The target was a DUF1573 domain-containing protein from Flavobacteriaceae: MKTYISIIIFMLAGLGTITAQNAAKFEFKAEVIDYGDIQKGSDGTQIFTFKNIGDSPLIIENVYSSCGCTVPTWTKSAVAPGKSGEIKVKYDTDIVGPIRRTITIYSNADESPKAIKIKGRVMEPIN

The starting binder was a nanobody (VHH), numbered here sequentially along its chain: QVQLQESGGGLVQAGGSLRLSCAASGNISSIFMAGWYRQAPGKEREFVASITGSGITVYADSVKGRFTISRDNAKNTVYLQMNSLKPEDTAVYYCAVNAVLRGAPLPEGRYWGQGTQVTVSS

The site combined target strand residues, including E61, Y64, Y106 and S107, with loops around Q21, I59, N108 and P113. The binder met it with all three CDRs and part of its framework. All structures and outcomes below were computed, so they are plausible expectations that no experiment has checked. Each candidate was built on the best design so far, the baseline, and compared with it.

## Candidate 1: S50K

S50K, in CDR2, gave a large predicted loss. The binder's serine had hydrogen-bonded to target N108, whereas the lysine variant could not be placed reliably on the target. A long, charged side chain may not fit where a small hydroxyl had sufficed.

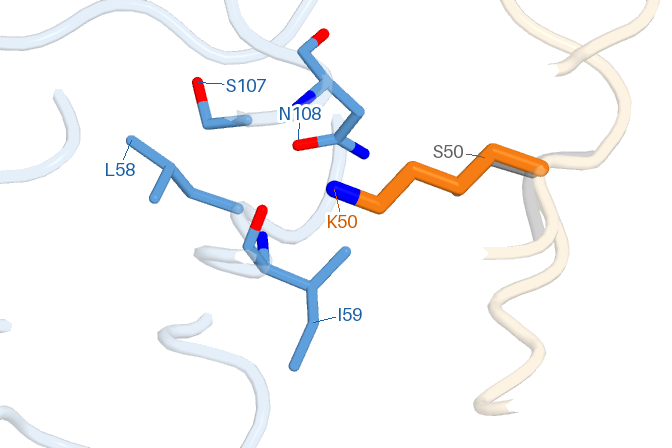
S50K overlaid on the earlier pose, with the old side chain gray, the new one orange, and target L58, I59, S107 and N108 blue. Each close-up shows one of several predicted models, with close polar atoms joined by dashes; some don't hold up in repeat predictions, and the text doesn't count them.

## Candidate 2: G109I

With G109I in CDR3, the modelled interface deteriorated sharply. The glycine had only grazed target S112 and P113, and the variant had no trustworthy pose. Glycine allows tight approaches and unusual backbone angles, either of which a branched isoleucine could have prevented.

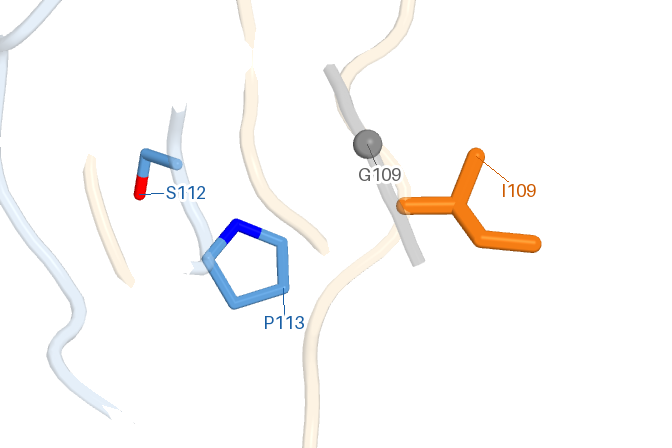
G109I overlaid on the earlier pose, by target S112 and P113.

## Candidate 3: T52W

The CDR2 mutation T52W was predicted to destabilize the complex severely. Threonine had rested against target E61. No dependable arrangement emerged with tryptophan, whose rigid double ring was perhaps too bulky for the space.

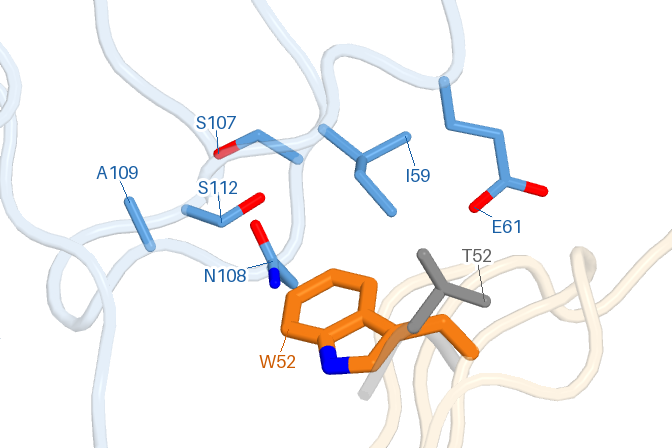
T52W near target I59, E61, S107 and N108.

## Candidate 4: M33F

M33F, in CDR1, brought a predicted loss. Methionine had lain against target E61, S107 and N108, with its backbone hydrogen-bonded to E61. The variant's pose was uncertain, but a stiff ring may follow this polar surface less well than a flexible chain.

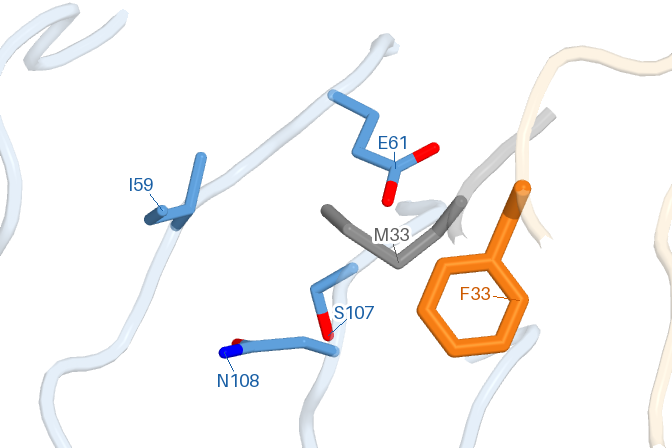
M33F near target I59, E61, S107 and N108.

## Candidate 5: M33L and V58L

When M33L was paired with V58L in CDR2, the modelled interface deteriorated. Binder M33 had contacted target E61, S107 and N108, while binder V58 had covered P57 and I59. Both replacements preserved hydrophobicity but altered shape. With no reliable pose, and two changes at once, neither could be singled out.

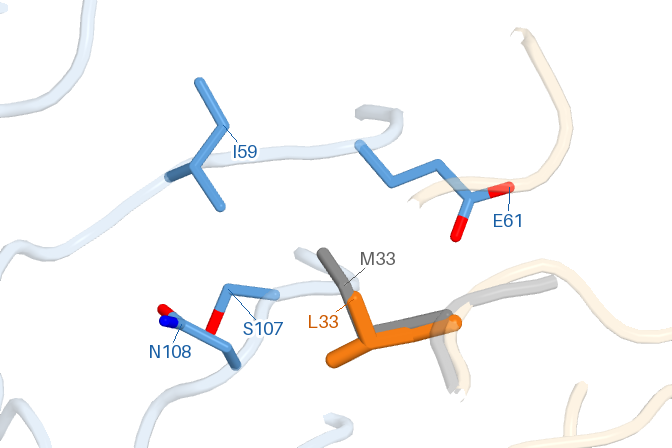
M33L overlaid on the earlier pose, by target I59, E61, S107 and N108.

## Candidate 6: P107N

A large predicted loss followed P107N in CDR3. The proline had packed against target Y106 and hydrogen-bonded to it through the backbone. Asparagine left the pose unresolved, possibly because it offered neither proline's nonpolar ring nor its restraint on the loop.

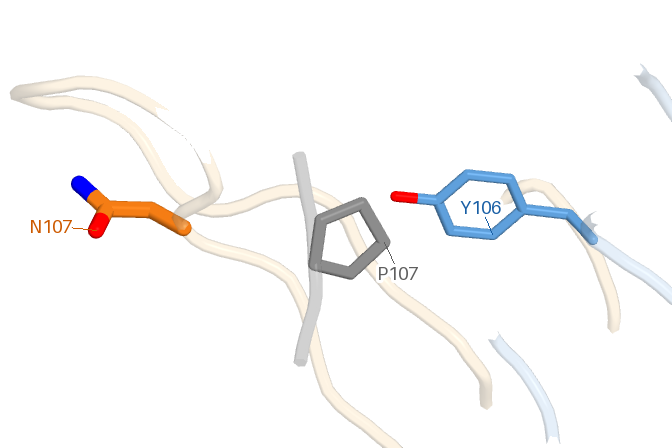
P107N overlaid on the earlier pose, by target Y106.

## Candidate 7: M33N and V58F

Together, M33N and V58F were predicted to destabilize the complex greatly. The first put a short amide where methionine had reached target E61, S107 and N108; the second put a large ring where valine had met P57 and I59. The binder could not be positioned with confidence, and either change might have been responsible.

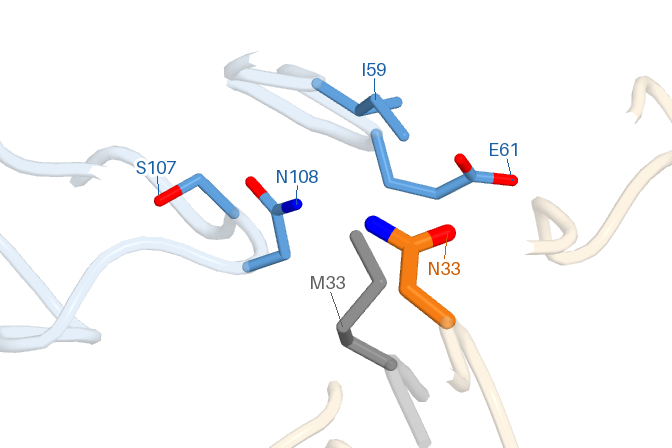
M33N near target I59, E61, S107 and N108.

## Candidate 8: F32Y and G109A

F32Y in CDR1, combined with G109A, produced a predicted loss. Binder F32 had leaned on target E61 and Y64, and binder G109 had brushed S112 and P113. Adding just a hydroxyl and a methyl left no credible pose. One or both positions may have had little room to spare.

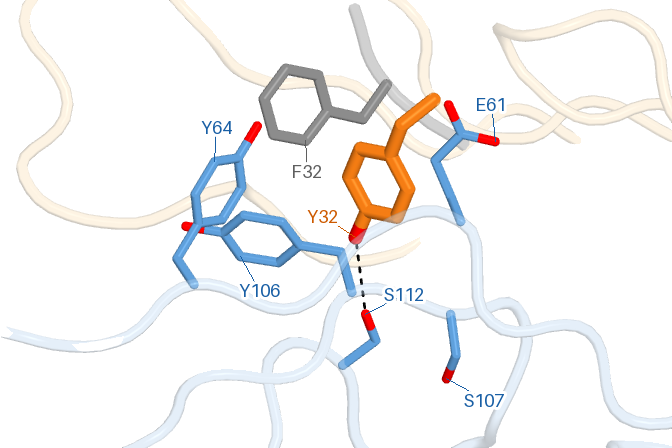
F32Y near target E61, Y64, Y106, S107 and S112.

## Candidate 9: V58Y and R110H

The modelled interface deteriorated badly with V58Y and the CDR3 mutation R110H. Valine had covered target P57 and I59, and arginine had hydrogen-bonded to the target backbone at S107 and A109. Histidine lacks arginine's reach, while tyrosine is much bulkier than valine. Without a dependable pose, both explanations remained conjectures.

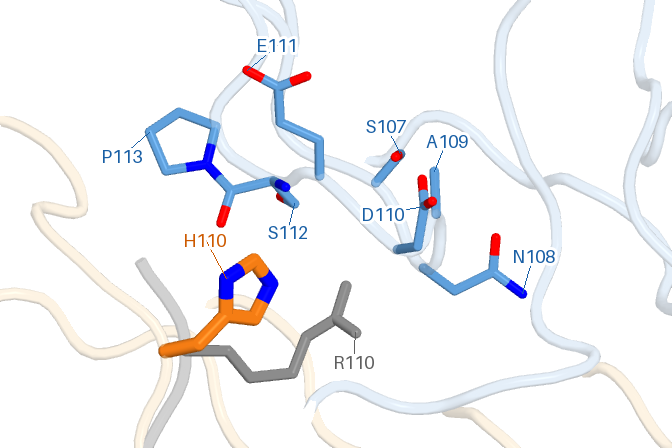
R110H overlaid on the earlier pose, by target S107 through P113.

## Candidate 10: N98S and P107V

Two CDR3 mutations, N98S and P107V, gave a predicted loss. The asparagine had barely reached target S107 and S112, whereas the proline had engaged target Y106. The new pose was uncertain. Removing proline was a plausible cause, although the serine's effect could not be separated from it.

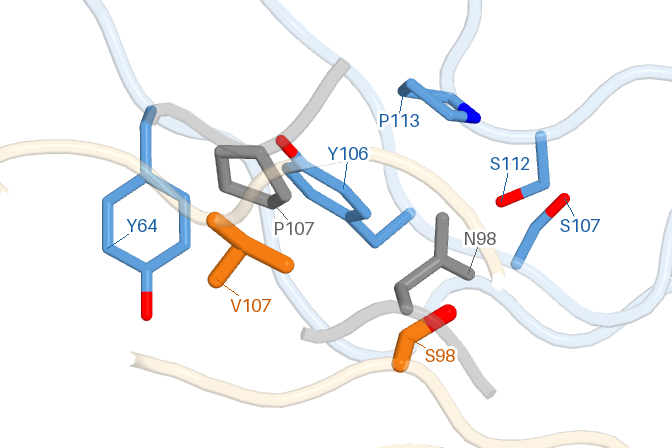
P107V and N98S near target Y64, Y106, S107, S112 and P113.

## Candidate 11: P107A

P107A alone was predicted to destabilize the complex strongly, and the variant had no convincing pose. Alanine retains the carbonyl that presumably accepted the hydrogen bond from target Y106, but lacks the ring. Taken with the asparagine and valine variants, this suggested that proline's shape or rigidity mattered.

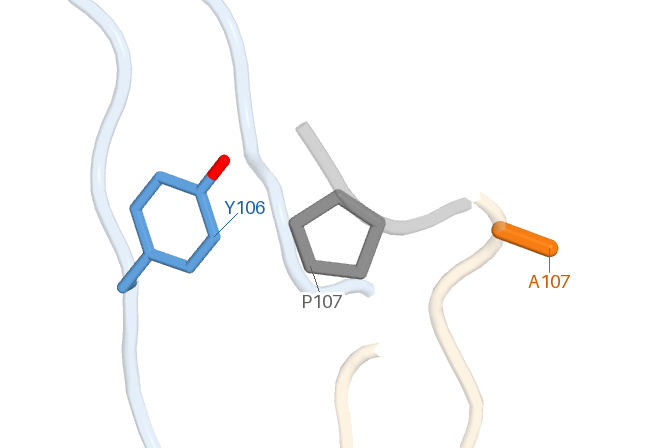
P107A beside target Y106.

## Candidate 12: T52M and L106I

With T52M and the CDR3 mutation L106I, the modelled interface improved. Where threonine had packed only on target E61, methionine also reached I59, S107 and N108. Its flexible chain could plausibly settle where tryptophan had not. Isoleucine gave up leucine's contact with target Y64 and only skimmed target Y106.

Nearby, binder P105 picked up both tyrosines, and binder M33 exchanged target N108 for Y106. The hydrogen bonds from binder S50 and P107 disappeared. Both mutations entered the baseline, their separate contributions unresolved.

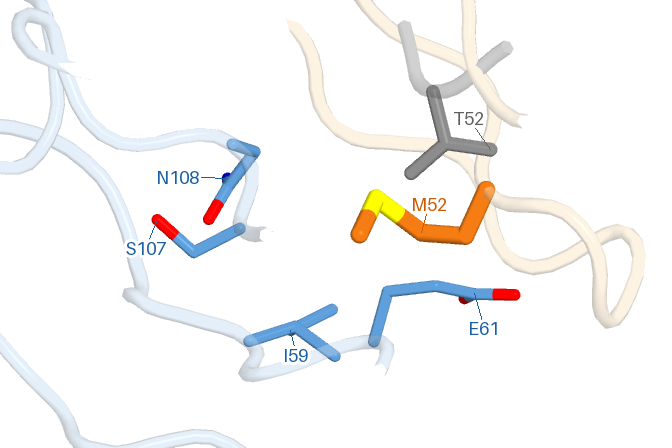
T52M near target I59, E61, S107 and N108.

## Candidate 13: I56V

I56V, in CDR2, left the modelled interface essentially as good as before. Isoleucine had packed against target I59, which the shorter valine scarcely touched. That contact apparently contributed little, and the baseline kept isoleucine.

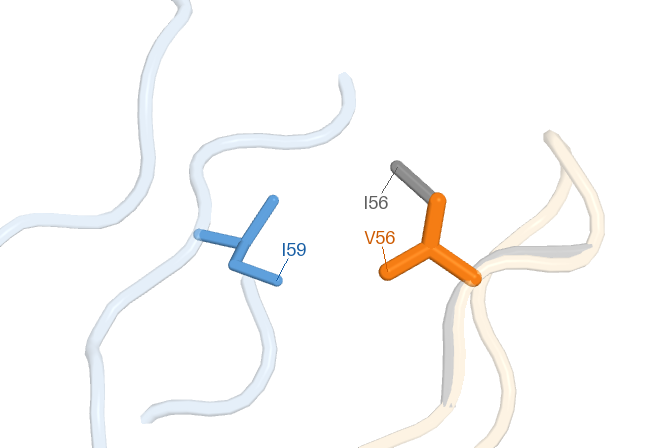
I56V beside target I59, with the old binder overlaid on the new pose.

## Candidate 14: N98F

N98F yielded a predicted gain. In the baseline, asparagine had packed on target Y106; phenylalanine extended that contact to S112 and P113. Aromatic rings pair well with both tyrosine and proline, which probably suited this patch.

Binder P107 regained its backbone hydrogen bond to target Y106, binder I106 reached Y64, and framework Y37 met target I18. Meanwhile, binder P105 left both tyrosines and binder M33 left Y106. The mutation was carried forward.

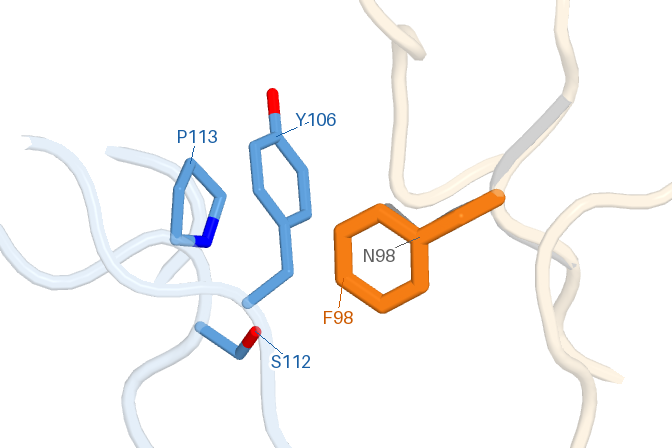
N98F near target Y106, S112 and P113, with the old binder overlaid on the new pose.

## Candidate 15: F98G

F98G caused a large predicted loss. Phenylalanine had spanned target Y106, S112 and P113, but glycine made no persistent contact. Binder M33 also lost its packing on target E61, and binder Y37 and R110 lost target I18. The ring therefore seemed to help seat the binder well beyond its immediate neighbours.

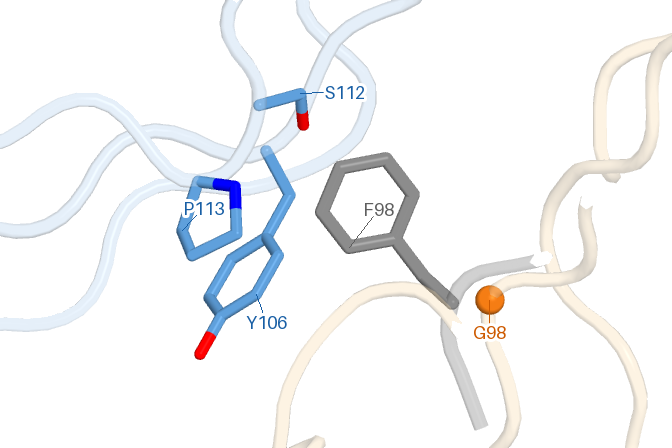
F98G near target Y106, S112 and P113.

## Candidate 16: I106L

Restoring the original leucine with I106L was predicted to stabilize the complex. Both isomers packed on target Y64, but with leucine, binder M33 recovered its contact with target Y106. Leucine branches farther from the backbone, which may have let the loop sit more comfortably.

This candidate became the baseline. It also suggested that T52M had driven the gain in candidate 12, although F98 had been added since.

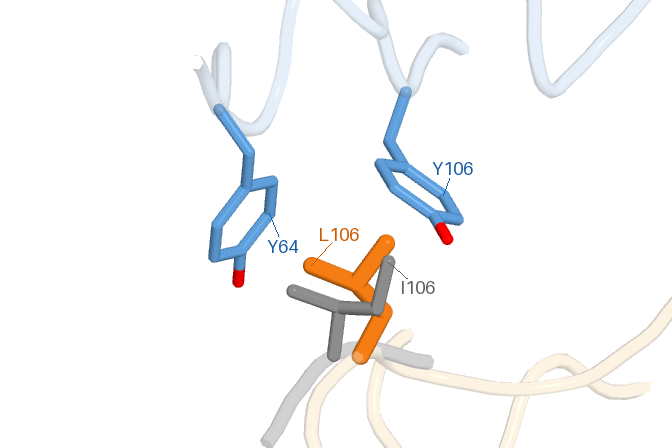
I106L near target Y64 and Y106.

## Candidate 17: G53S

The CDR2 mutation G53S led to a predicted loss. Serine kept glycine's backbone hydrogen bond to target E61 and added another through its hydroxyl. However, the pose shifted, and binder M52 lost contact with target S107. The extra bond apparently did not repay the disturbed fit, so glycine stayed.

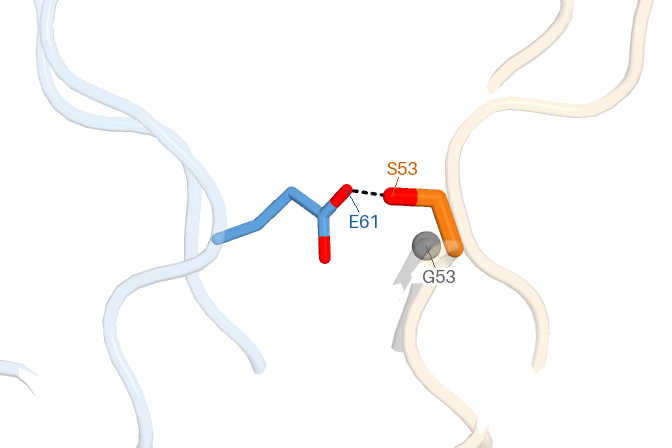
G53S beside target E61, with the old binder overlaid on the new pose.

## Candidate 18: F98L

With F98L, the modelled interface deteriorated steeply. Leucine only grazed target Y106, S112 and P113, all of which phenylalanine had packed against. Binder L106 and P107 lost target Y64, and P107 lost its hydrogen bond to target Y106, although binder P105 gained contact with that residue. Hydrophobicity alone seemed insufficient without the broad, flat ring.

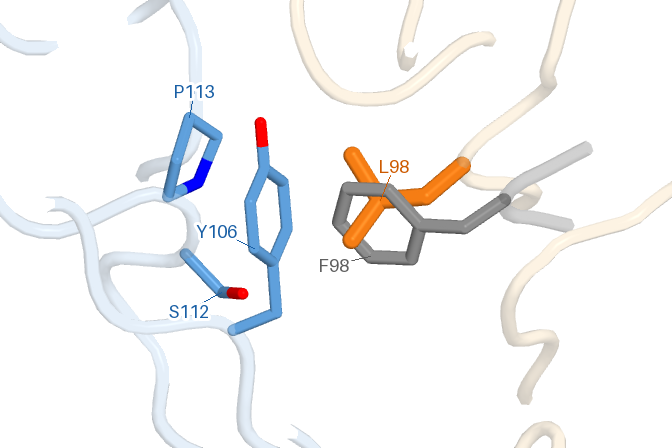
F98L near target Y106, S112 and P113.

## The final design

The best design was candidate 16, which differed from the start by T52M and N98F: QVQLQESGGGLVQAGGSLRLSCAASGNISSIFMAGWYRQAPGKEREFVASIMGSGITVYADSVKGRFTISRDNAKNTVYLQMNSLKPEDTAVYYCAVFAVLRGAPLPEGRYWGQGTQVTVSS

It represented a large predicted gain over the starting nanobody, though confidence in its interface was only moderate.

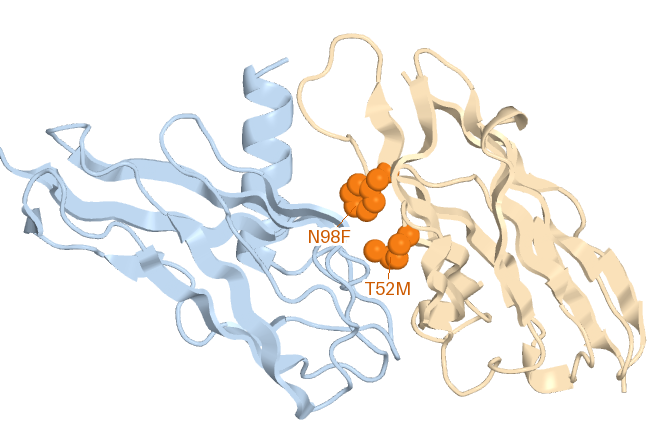
The final complex, with the target pale blue, the binder pale orange and side chains that differ from the start as orange spheres.

## What this target wants from a binder

The predictions favored an aromatic ring at binder position 98, spanning target Y106, S112 and P113, and a flexible methionine at 52, lying across target I59, E61, S107 and N108. In CDR3, they favored leucine at 106 against target Y64 and proline at 107 against both target tyrosines. Around target E61, they preferred methionine at binder position 33 and glycine at 53.

Binder F32, V58 and R110 also contributed contacts but were changed only in pairs, so the case for keeping them was weaker. Framework residues 44 to 47 met the target loop around Q21 and went untested. Binder position 56 tolerated either isoleucine or valine.

On the binder, the predictions argued against lysine at 50, tryptophan at 52, isoleucine at 109, replacing the proline at 107 and removing the ring at 98. Overall, they favored side chains shaped to cover several target residues at once, even over an added hydrogen bond.